User: The target is the methyltransferase FkbM domain-containing protein from Chryseobacterium, possibly just one domain of it.

Target sequence: MKIDVEGYEAVVILGNKEIILKNRPVIFSEYDRQWISEEGSYTPDDLFNFFNDNKFEIYSRVHNKVIQKSDFPNVFQDNWIIKPINVELN

Starting antibody Fv, numbered sequentially along each chain: VH: EVQLVESGGGLVQPGGSLRLSCAASGLSFSDSSSRWVRQAPGKGLEWVSLISRLGTPYYADSVKGRFIISRHNSKNILYLQMNSLRAEDTAVYFCARPVLSQKKIVWGQGTAVTVSA VL: DIQLTQSPSFLSASVGDRVTITCRASQGINKLLAWYQQKPGRAPKLLIYAASNLQSGVPSRFSGSGSGTVFTLTISSLQPEDFATYYCQQTIEFPRTFGQGTKLEIK

Backbone model:
């Protein structure tokens, strides 16, 4: 699943929770803290916590690592590879 | 092209009411947050209110309880209902919204409100 | 509410000068600060978002920096069209707030 919606990523992801939880896809998404905040329907924390709380990991292409809760306050603009934990990637 | 046009400004007495409108073309108000910002004559910018895409309103403390932000999705109009107006509400009122695909903010030209006895 | 204080409130400079404007927040706002330019009789224009990201179509002589509570806007070589008032805005929480503005005049 590829998400390039330039600030709507939280709306697209959190508006489709059921599909994401059912299908557990690998997700490629832009992340932009400023423009998620400008949209204002959800917080950046809502987006991070959805994946963190549902056994997904988020790989940051900008920080070159899987981001943890302690890292997230310093993540502003990024490209994420979001993977289900304990499933093989295809 | 996205364009925003404010209307409904004018002269009103203290304690009176006025409804501002912001008409949009090119994009729908239902697709993103929208906001009002005002500027008193010779003064700086003041953030007034925002309505989120999901319809949640937010207000500056100076207007909370007196102003109501809303939108009409089928008419594609953003509103600001201003009640219990005070002299300090005198300003040019701008509507604005993001165009998220372009990572920019589009602004209207402003509509003037004067609150005077 | 988060207060933003800009310095200086007024600045006079010559074409070609390097100009720096400072914005101080009353509490930490991470990098969630925007800079706006406003010319007389016009609506504001977004220059920089998230402290350092240059808005599309804004000349590269504009730059922003900072994190936490102190932020700067820099114009590396002032041009006649840069005569305007500049505002910072915090974007971390509602209600949003603006700095009081910095009026830049060209000598």
């Amino acid at each position: 699943m590829k998400i390039d919606v330039e600030g709507y990523e939280a709306v697209v992801i959190l508006g489709n929770k059921e599909i994401i939880l059912k299908n557990r896809p690998v997700i490629f998404s832009e992340y932009d803290r400023q423009w998620i905040s400008e949209e204002g329907s959800y917080t950046p924390d809502d987006l991070f916590n959805f994946f963190n709380d549902n056994k997904f990991e988020i790989y940051s292409r900008v920080h070159n690592k899987v981001i943890q809760k302690s890292d997230f306050p310093n993540v502003f603009q990024d490209n994420w590879i979001i993977k289900p934990i304990n499933v093989e990637l295809n | 092209e996205v364009q925003l046009v404010e209307s409904g400004g004018g002269l009103v007495q203290p304690g009176g009411s006025l409804r501002l409108s912001c008409a949009a073309s090119g994009l729908s108000f239902s697709d993103s947050s929208s906001r009002w910002v005002r500027q008193a004559p010779g003064k700086g910018l003041e953030w007034v209110s925002l309505i989120s895409r999901l319809g949640t309103p937010y207000y500056a403390d100076s207007v909370k309880g007196r102003f109501i932000i809303s939108r009409h999705n089928s008419k594609n109009i953003l509103y600001l209902q201003m009640n219990s107006l005070r002299a300090e509400d005198t300003a040019v009122y701008f509507c604005a919204r993001p165009v998220l695909s372009q990572k920019k903010i589009v602004w209207g030209q402003g509509t003037a409100v004067t609150v005077s006895a | 509410d988060i207060q933003l204080t800009q310095s200086p409130s007024f600045l006079s400079a010559s074409v070609g000068d390097r100009v720096t404007i400072t914005c101080r927040a009353s509490q930490g706002i991470n990098k969630l600060l925007a800079w706006y330019q406003q010319k007389p009789g016009r609506a504001p224009k977004l220059l920089i978002y998230a402290a350092s990201n240059l808005q599309s179509g804004v000349p590269s002589r504009f730059s922003g920096s900072g994190s936490g509570t102190v932020f700067t806007l820099t114009i590396s070589s002032l041009q006649p069209e840069d005569f305007a008032t500049y505002y910072c805005q915090q974007t971390i929480e509602f209600p949003r707030t603006f700095g009081q503005g910095t009026k830049l005049e060209i000598k």

Expert: All structures here are computed, and every effect on binding is a prediction drawn from them rather than a measurement.

User: What happens with light-chain p.Asn30Trp and p.Tyr49Phe together?

Expert: The pair is predicted to impair binding. In the starting design, Asn30 in CDR-L1 rests against target Phe76, and framework Tyr49 lies against target Gln34 and Trp35. One replacement adds bulk and the other removes a hydroxyl, but the variant has no reliable modeled arrangement to show which matters.

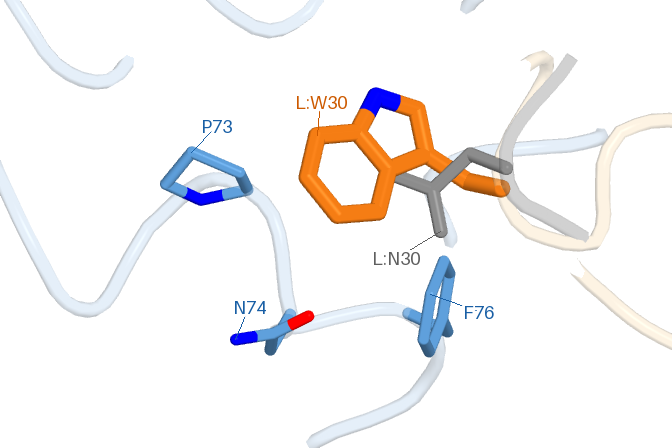
Light-chain p.Asn30Trp near target Pro73, Asn74 and Phe76, with the old side chain gray, the new one orange and the target's residues blue. These views use one predicted model apiece and draw its polar contacts as dashes; some don't hold up in repeat predictions, and the text doesn't count them.

User: What about heavy-chain p.Asp31Ile with light-chain p.Tyr49His?

Expert: This combination is expected to reduce affinity. Asp31 in CDR-H1 hydrogen-bonds to target Tyr8 through its backbone, which isoleucine could in principle also do. Histidine offers a smaller ring than Tyr49 to target Gln34 and Trp35. The new contacts are uncertain, so neither replacement can be singled out.

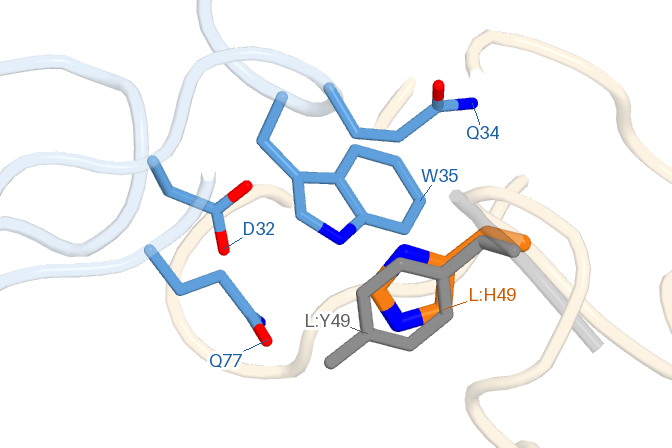
Light-chain p.Tyr49His with target Asp32, Gln34, Trp35 and Gln77.

User: And heavy-chain p.Ser101Thr?

Expert: Predicted binding is essentially unchanged, and the starting design remains the current lead. Ser101 in CDR-H3 only grazes target Glu6, so an added methyl group may matter little, though the threonine cannot be placed reliably.

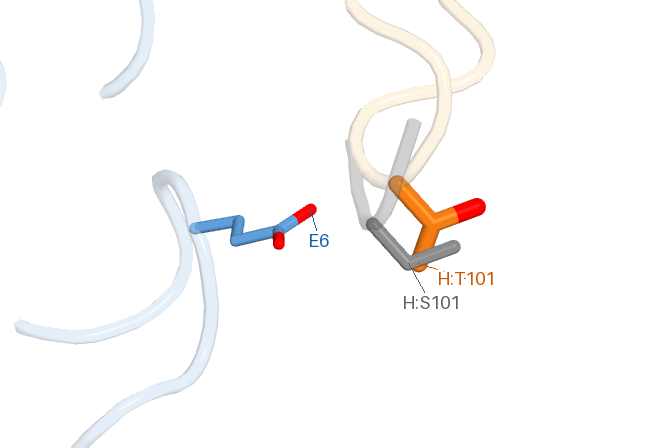
Heavy-chain p.Ser101Thr beside target Glu6.

User: How does light-chain p.Asn30Val fare?

Expert: The predicted effect is negative. Valine puts a short, branched hydrocarbon where a polar amide meets target Phe76. That might seem to suit an aromatic neighbor, but the modeled complex is too uncertain to explain the result.

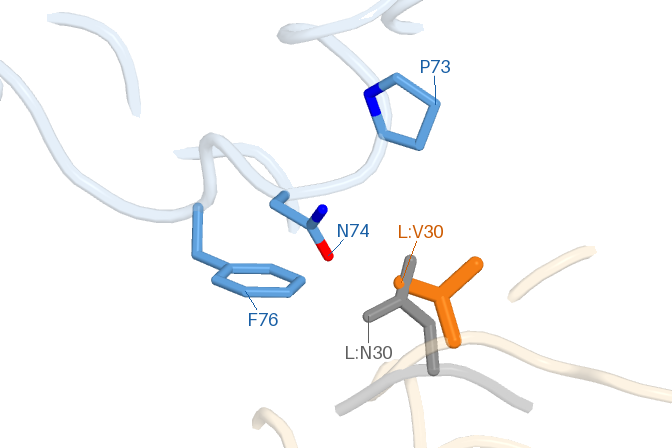
Light-chain p.Asn30Val near target Pro73, Asn74 and Phe76.

User: What do heavy-chain p.Ser52Asn and light-chain p.Arg96Leu do?

Expert: Together they are expected to reduce affinity. Ser52 in CDR-H2 brushes target Gly40 and Ser41, while Arg96 in CDR-L3 hydrogen-bonds to the backbone of target Ser37. Leucine's side chain cannot make that bond, a plausible cost, although the paired replacements and an unresolved binding geometry leave the cause open.

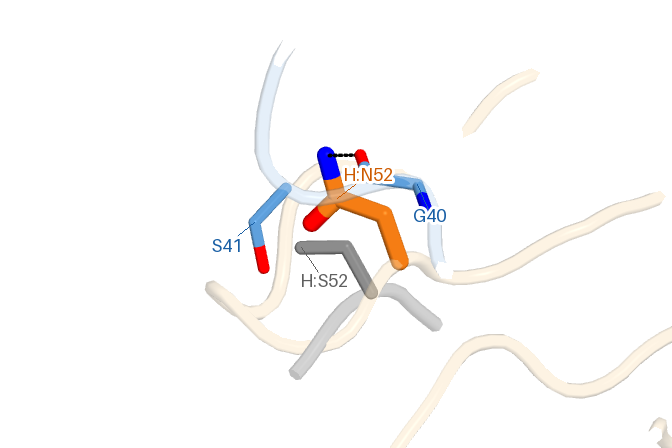
Heavy-chain p.Ser52Asn beside target Gly40 and Ser41.

User: How about heavy-chain p.Asp31Asn with light-chain p.Thr91Ser?

Expert: These are predicted to impair binding. Asp31 bonds through its backbone to target Tyr8, and Thr91 in CDR-L3 hydrogen-bonds to target Gln34. The replacements remove only a charge and a methyl group, so both bonds remain chemically possible. With no dependable structure, the decline is unexplained.

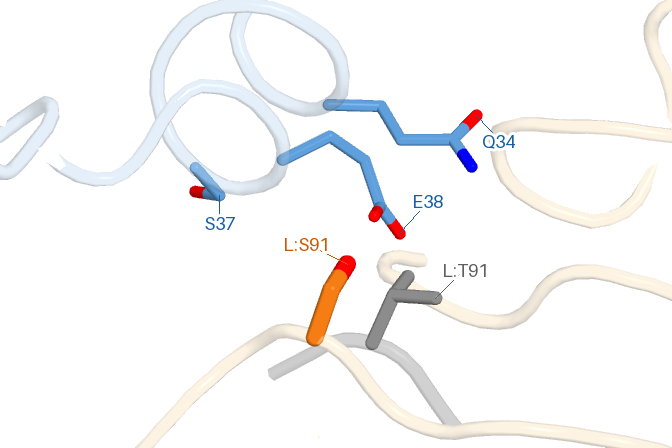
Light-chain p.Thr91Ser with target Gln34, Ser37 and Glu38.

User: What follows from heavy-chain p.Ser33Gly?

Expert: Affinity is expected to fall. Ser33 in CDR-H1 hydrogen-bonds to the backbone of target Glu38 and Glu39, both in a helix, and sits against Glu39. Glycine has no hydroxyl and makes the loop more flexible, either of which could weaken this attachment, though the variant's own contacts are unclear.

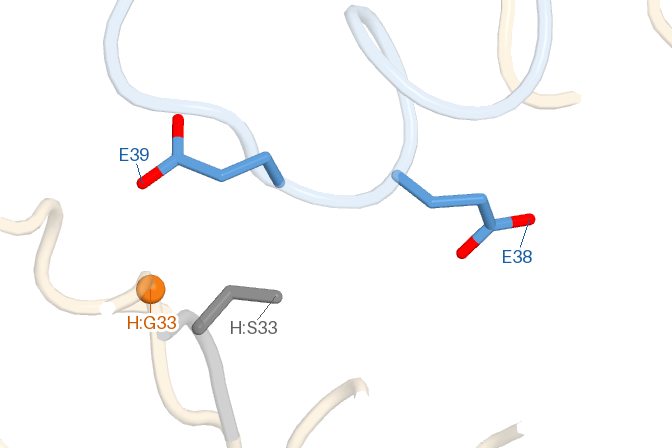
Heavy-chain p.Ser33Gly beside target Glu38 and Glu39.

User: And heavy-chain p.Arg53Ser?

Expert: It is predicted to improve binding, and this variant becomes the current lead. Arg53 in CDR-H2 leans on target Val11, whereas serine hydrogen-bonds to target Glu39 through both backbone and side chain. Heavy-chain Ser52 now meets target Gly40 and bonds to Ser41, and heavy-chain Tyr58 bonds to the Gly40 backbone. The smaller residue probably lets CDR-H2 settle closer to this target loop.

That apparently outweighs the losses: heavy-chain Asp31 gives up its bond to target Tyr8, heavy-chain Ser33 its bond to the Glu39 backbone, and light-chain Ala50 its contact with Gln34.

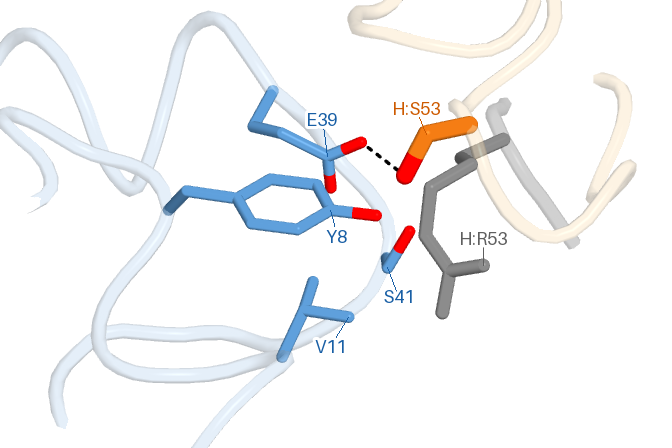
Heavy-chain p.Arg53Ser with target Tyr8, Val11, Glu39 and Ser41.

User: On that background, what about heavy-chain p.Leu100Met and light-chain p.Phe94Pro?

Expert: For this pair, the predicted effect is negative. Leu100 in CDR-H3 contacts target Trp35, and Phe94 in CDR-L3 covers target Gly40. Methionine is more flexible than leucine, while proline removes the aromatic ring and constrains the backbone. Either could disturb the fit, but no trustworthy arrangement emerges.

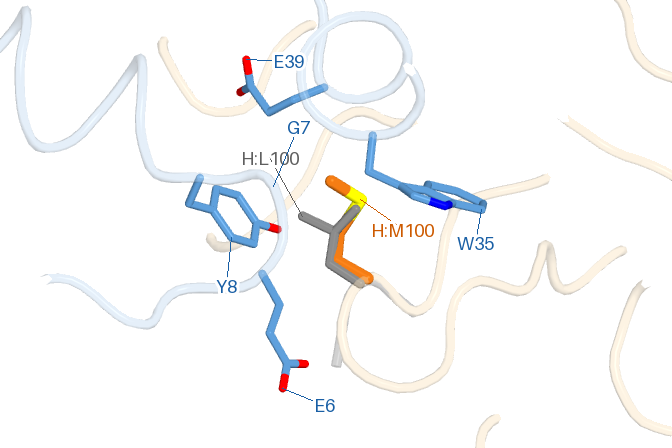
Heavy-chain p.Leu100Met with target Glu6, Gly7, Tyr8, Trp35 and Glu39.

User: What if heavy-chain p.Asp31Asn is paired with light-chain p.Glu93Ser?

Expert: The variant is predicted to impair binding relative to the current lead. There, Asp31 only skims target Tyr8, and Glu93 in CDR-L3 has no consistent target partner. Each replacement removes a negative charge, but the variant's geometry is uncertain and these sparse contacts do not explain the outcome.

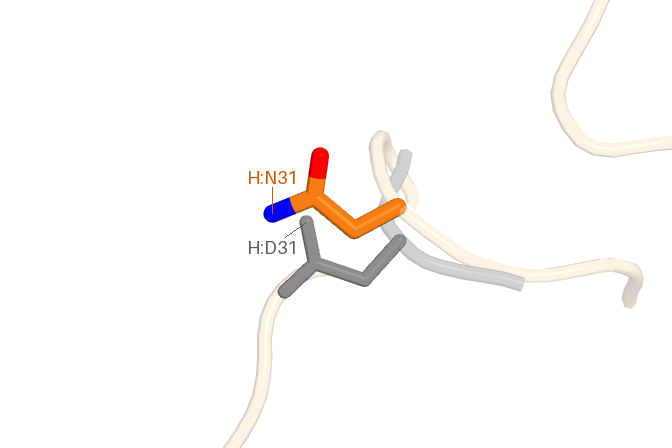
Heavy-chain p.Asp31Asn, with no target residue near enough to be drawn.

User: How does heavy-chain p.Pro98Leu do?

Expert: It is expected to enhance affinity greatly, so it joins p.Arg53Ser in the current lead. Pro98 in CDR-H3 touches only target Trp35, while leucine also reaches target Glu38 and Glu39. Its longer nonpolar side chain probably fills the space between the tryptophan ring and the glutamates' hydrocarbon stems, and removing proline may also relax the loop.

Nearby, heavy-chain Asp31 and Ser33 recover their bonds to target Tyr8 and the Glu39 backbone, and heavy-chain Arg35 nestles against Glu38.

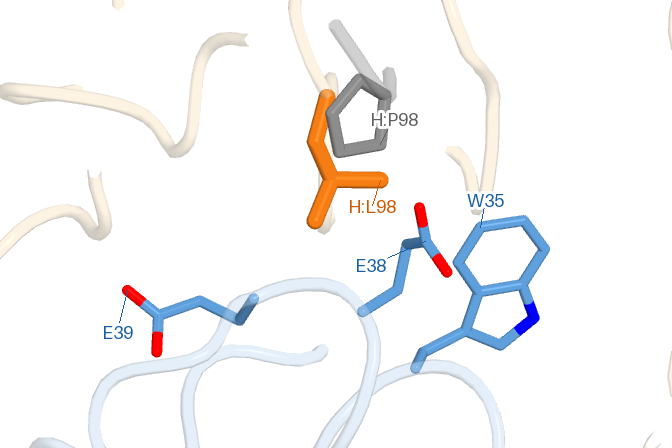
Heavy-chain p.Pro98Leu with target Trp35, Glu38 and Glu39.

User: What does light-chain p.Arg96Ser do?

Expert: The replacement is predicted to impair binding. In the current lead, Arg96 hydrogen-bonds to the backbone of target Ser37 and forms a salt bridge with target Glu38. Serine, short and neutral, keeps no lasting contact. Light-chain Thr91 gains contact with Glu38 while heavy-chain Arg35 loses its close fit there. This position seems to need reach and positive charge, consistent with the earlier variant containing leucine.

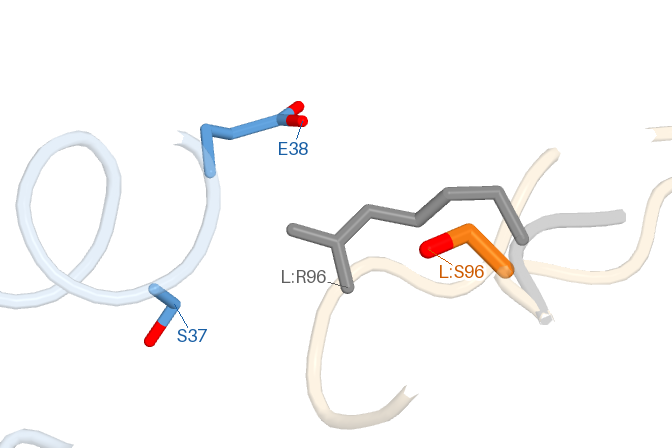
Light-chain p.Arg96Ser near target Ser37 and Glu38.

User: And heavy-chain p.Lys103Asn?

Expert: The predicted effect is strongly negative. Lys103 in CDR-H3 forms salt bridges with the target's strand residues Glu30 and Asp32 while lying along Trp35. Asparagine retains the tryptophan contact but has no charge to pair with the acids.

Heavy-chain Leu100 also leaves target Trp35, heavy-chain Asp31 loses its bond to Tyr8, and heavy-chain Arg35 fits less closely against Glu38. The lysine's salt bridges therefore seem to steady the surrounding interface.

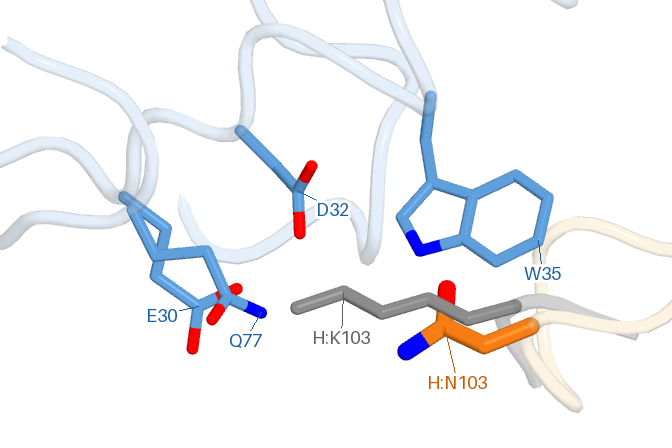
Heavy-chain p.Lys103Asn with target Glu30, Asp32, Trp35 and Gln77.

User: What about heavy-chain p.Ser32Gln together with p.Ser33Glu?

Expert: These CDR-H1 replacements are expected to reduce affinity sharply. Gln32 makes fuller contact with target Tyr8 than serine does. Glu33 still touches target Glu39, but the serine's bonds to the Glu38 and Glu39 backbone disappear. Heavy-chain Arg35 loses its hydrogen bond and close fit to target Glu38, and heavy-chain Asp31 its bond to Tyr8, although light-chain Thr91 gains contact with Glu38.

An acid beside the target's glutamates is a likely problem, and both this variant and the glycine one lack the Ser33 hydroxyl. Still, a contribution from Gln32 cannot be excluded.

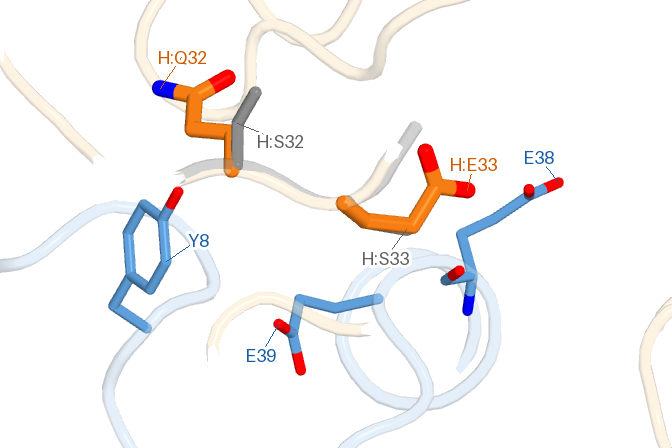
Heavy-chain p.Ser33Glu and p.Ser32Gln with target Tyr8, Glu38 and Glu39.

User: How do heavy-chain p.Thr56Ile and light-chain p.Phe94Tyr fare?

Expert: Their predicted effect is positive, and both enter the current lead. Thr56 in CDR-H2 has no regular target contact, but the larger isoleucine rests on target Ser41. Phe94 lies against target Gly40, whereas tyrosine, with its added hydroxyl, hydrogen-bonds to the backbone of target Ser37 and Glu38. Heavy-chain Arg35 loses some close contact with Glu38. Both replacements add plausible interactions, so neither can take the credit alone.

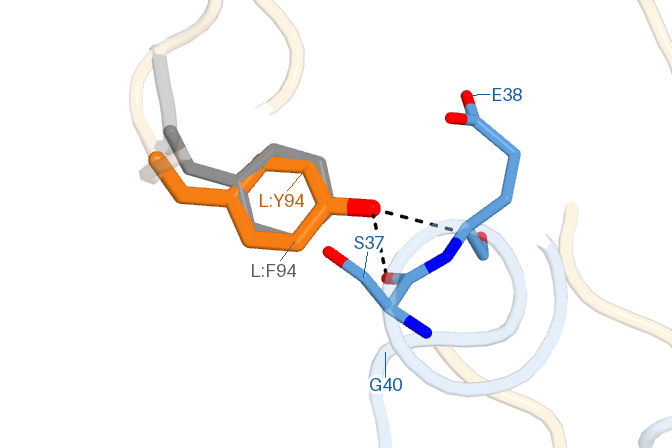
Light-chain p.Phe94Tyr with target Ser37, Glu38 and Gly40.

User: And light-chain p.Asn30Ile?

Expert: The predicted effect is roughly neutral, and the current lead keeps asparagine. Here Asn30 bonds to the backbone of target Pro73 and touches Phe76; isoleucine keeps only the Phe76 contact. Nonpolar contact may offset the lost bond, but valine's negative prediction in the starting design argues against a general preference for hydrophobic residues.

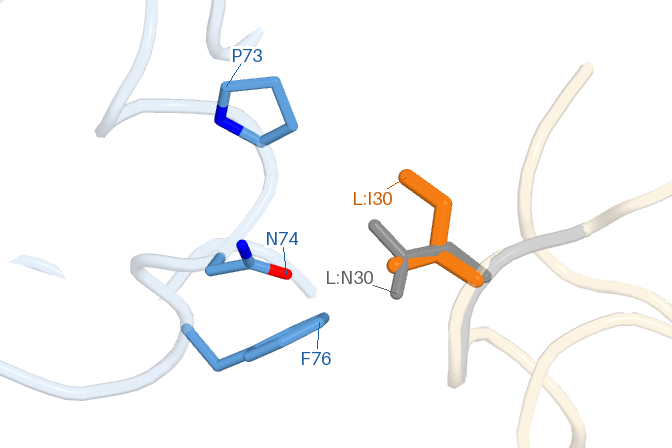
Light-chain p.Asn30Ile near target Pro73, Asn74 and Phe76.

User: Which design comes out best overall?

Expert: The one carrying heavy-chain p.Arg53Ser, p.Thr56Ile and p.Pro98Leu with light-chain p.Phe94Tyr. It is predicted to bind far better than the starting design, and its interface is modeled with confidence.

Its sequence is: VH: EVQLVESGGGLVQPGGSLRLSCAASGLSFSDSSSRWVRQAPGKGLEWVSLISSLGIPYYADSVKGRFIISRHNSKNILYLQMNSLRAEDTAVYFCARLVLSQKKIVWGQGTAVTVSA VL: DIQLTQSPSFLSASVGDRVTITCRASQGINKLLAWYQQKPGRAPKLLIYAASNLQSGVPSRFSGSGSGTVFTLTISSLQPEDFATYYCQQTIEYPRTFGQGTKLEIK

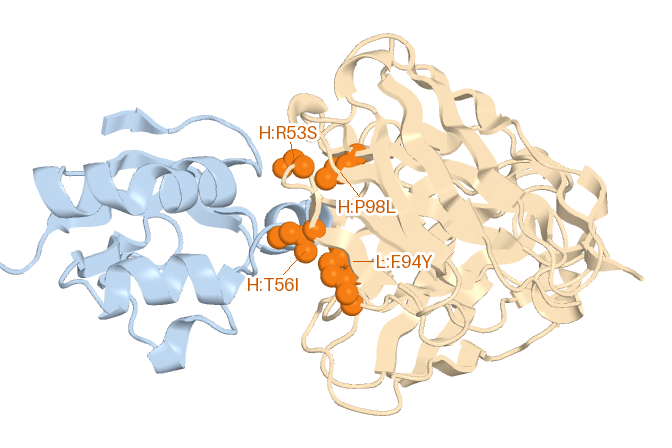
The whole final complex, with the target pale blue, the binder pale orange and the side chains that differ from the start as orange spheres.

User: What does this target want from a binder?

Expert: The predictions favor nonpolar contact around target Trp35, flanked by positive charges. Heavy-chain Leu98 and Leu100 and light-chain Leu46 and Tyr49 surround that ring. Heavy-chain Lys103 pairs with target Glu30 and Asp32, while heavy-chain Arg35 and light-chain Arg96 pair with Glu38.

They also favor hydroxyls along target Ser37 to Ser41: small serines at heavy-chain 33, 52 and 53, and tyrosines reaching the backbone from heavy-chain 58 and light-chain 94. Tyr94 is supported only jointly with heavy-chain Ile56, which covers target Ser41. At the edge, light-chain Asn30 meets target Phe76, and no nonpolar replacement tried there offers a predicted gain.

The predictions argue against neutralizing heavy-chain Lys103 or light-chain Arg96, keeping bulky arginine at heavy-chain 53 or proline at heavy-chain 98, and removing the heavy-chain Ser33 hydroxyl, probably above all in exchange for an acid beside the target's glutamates.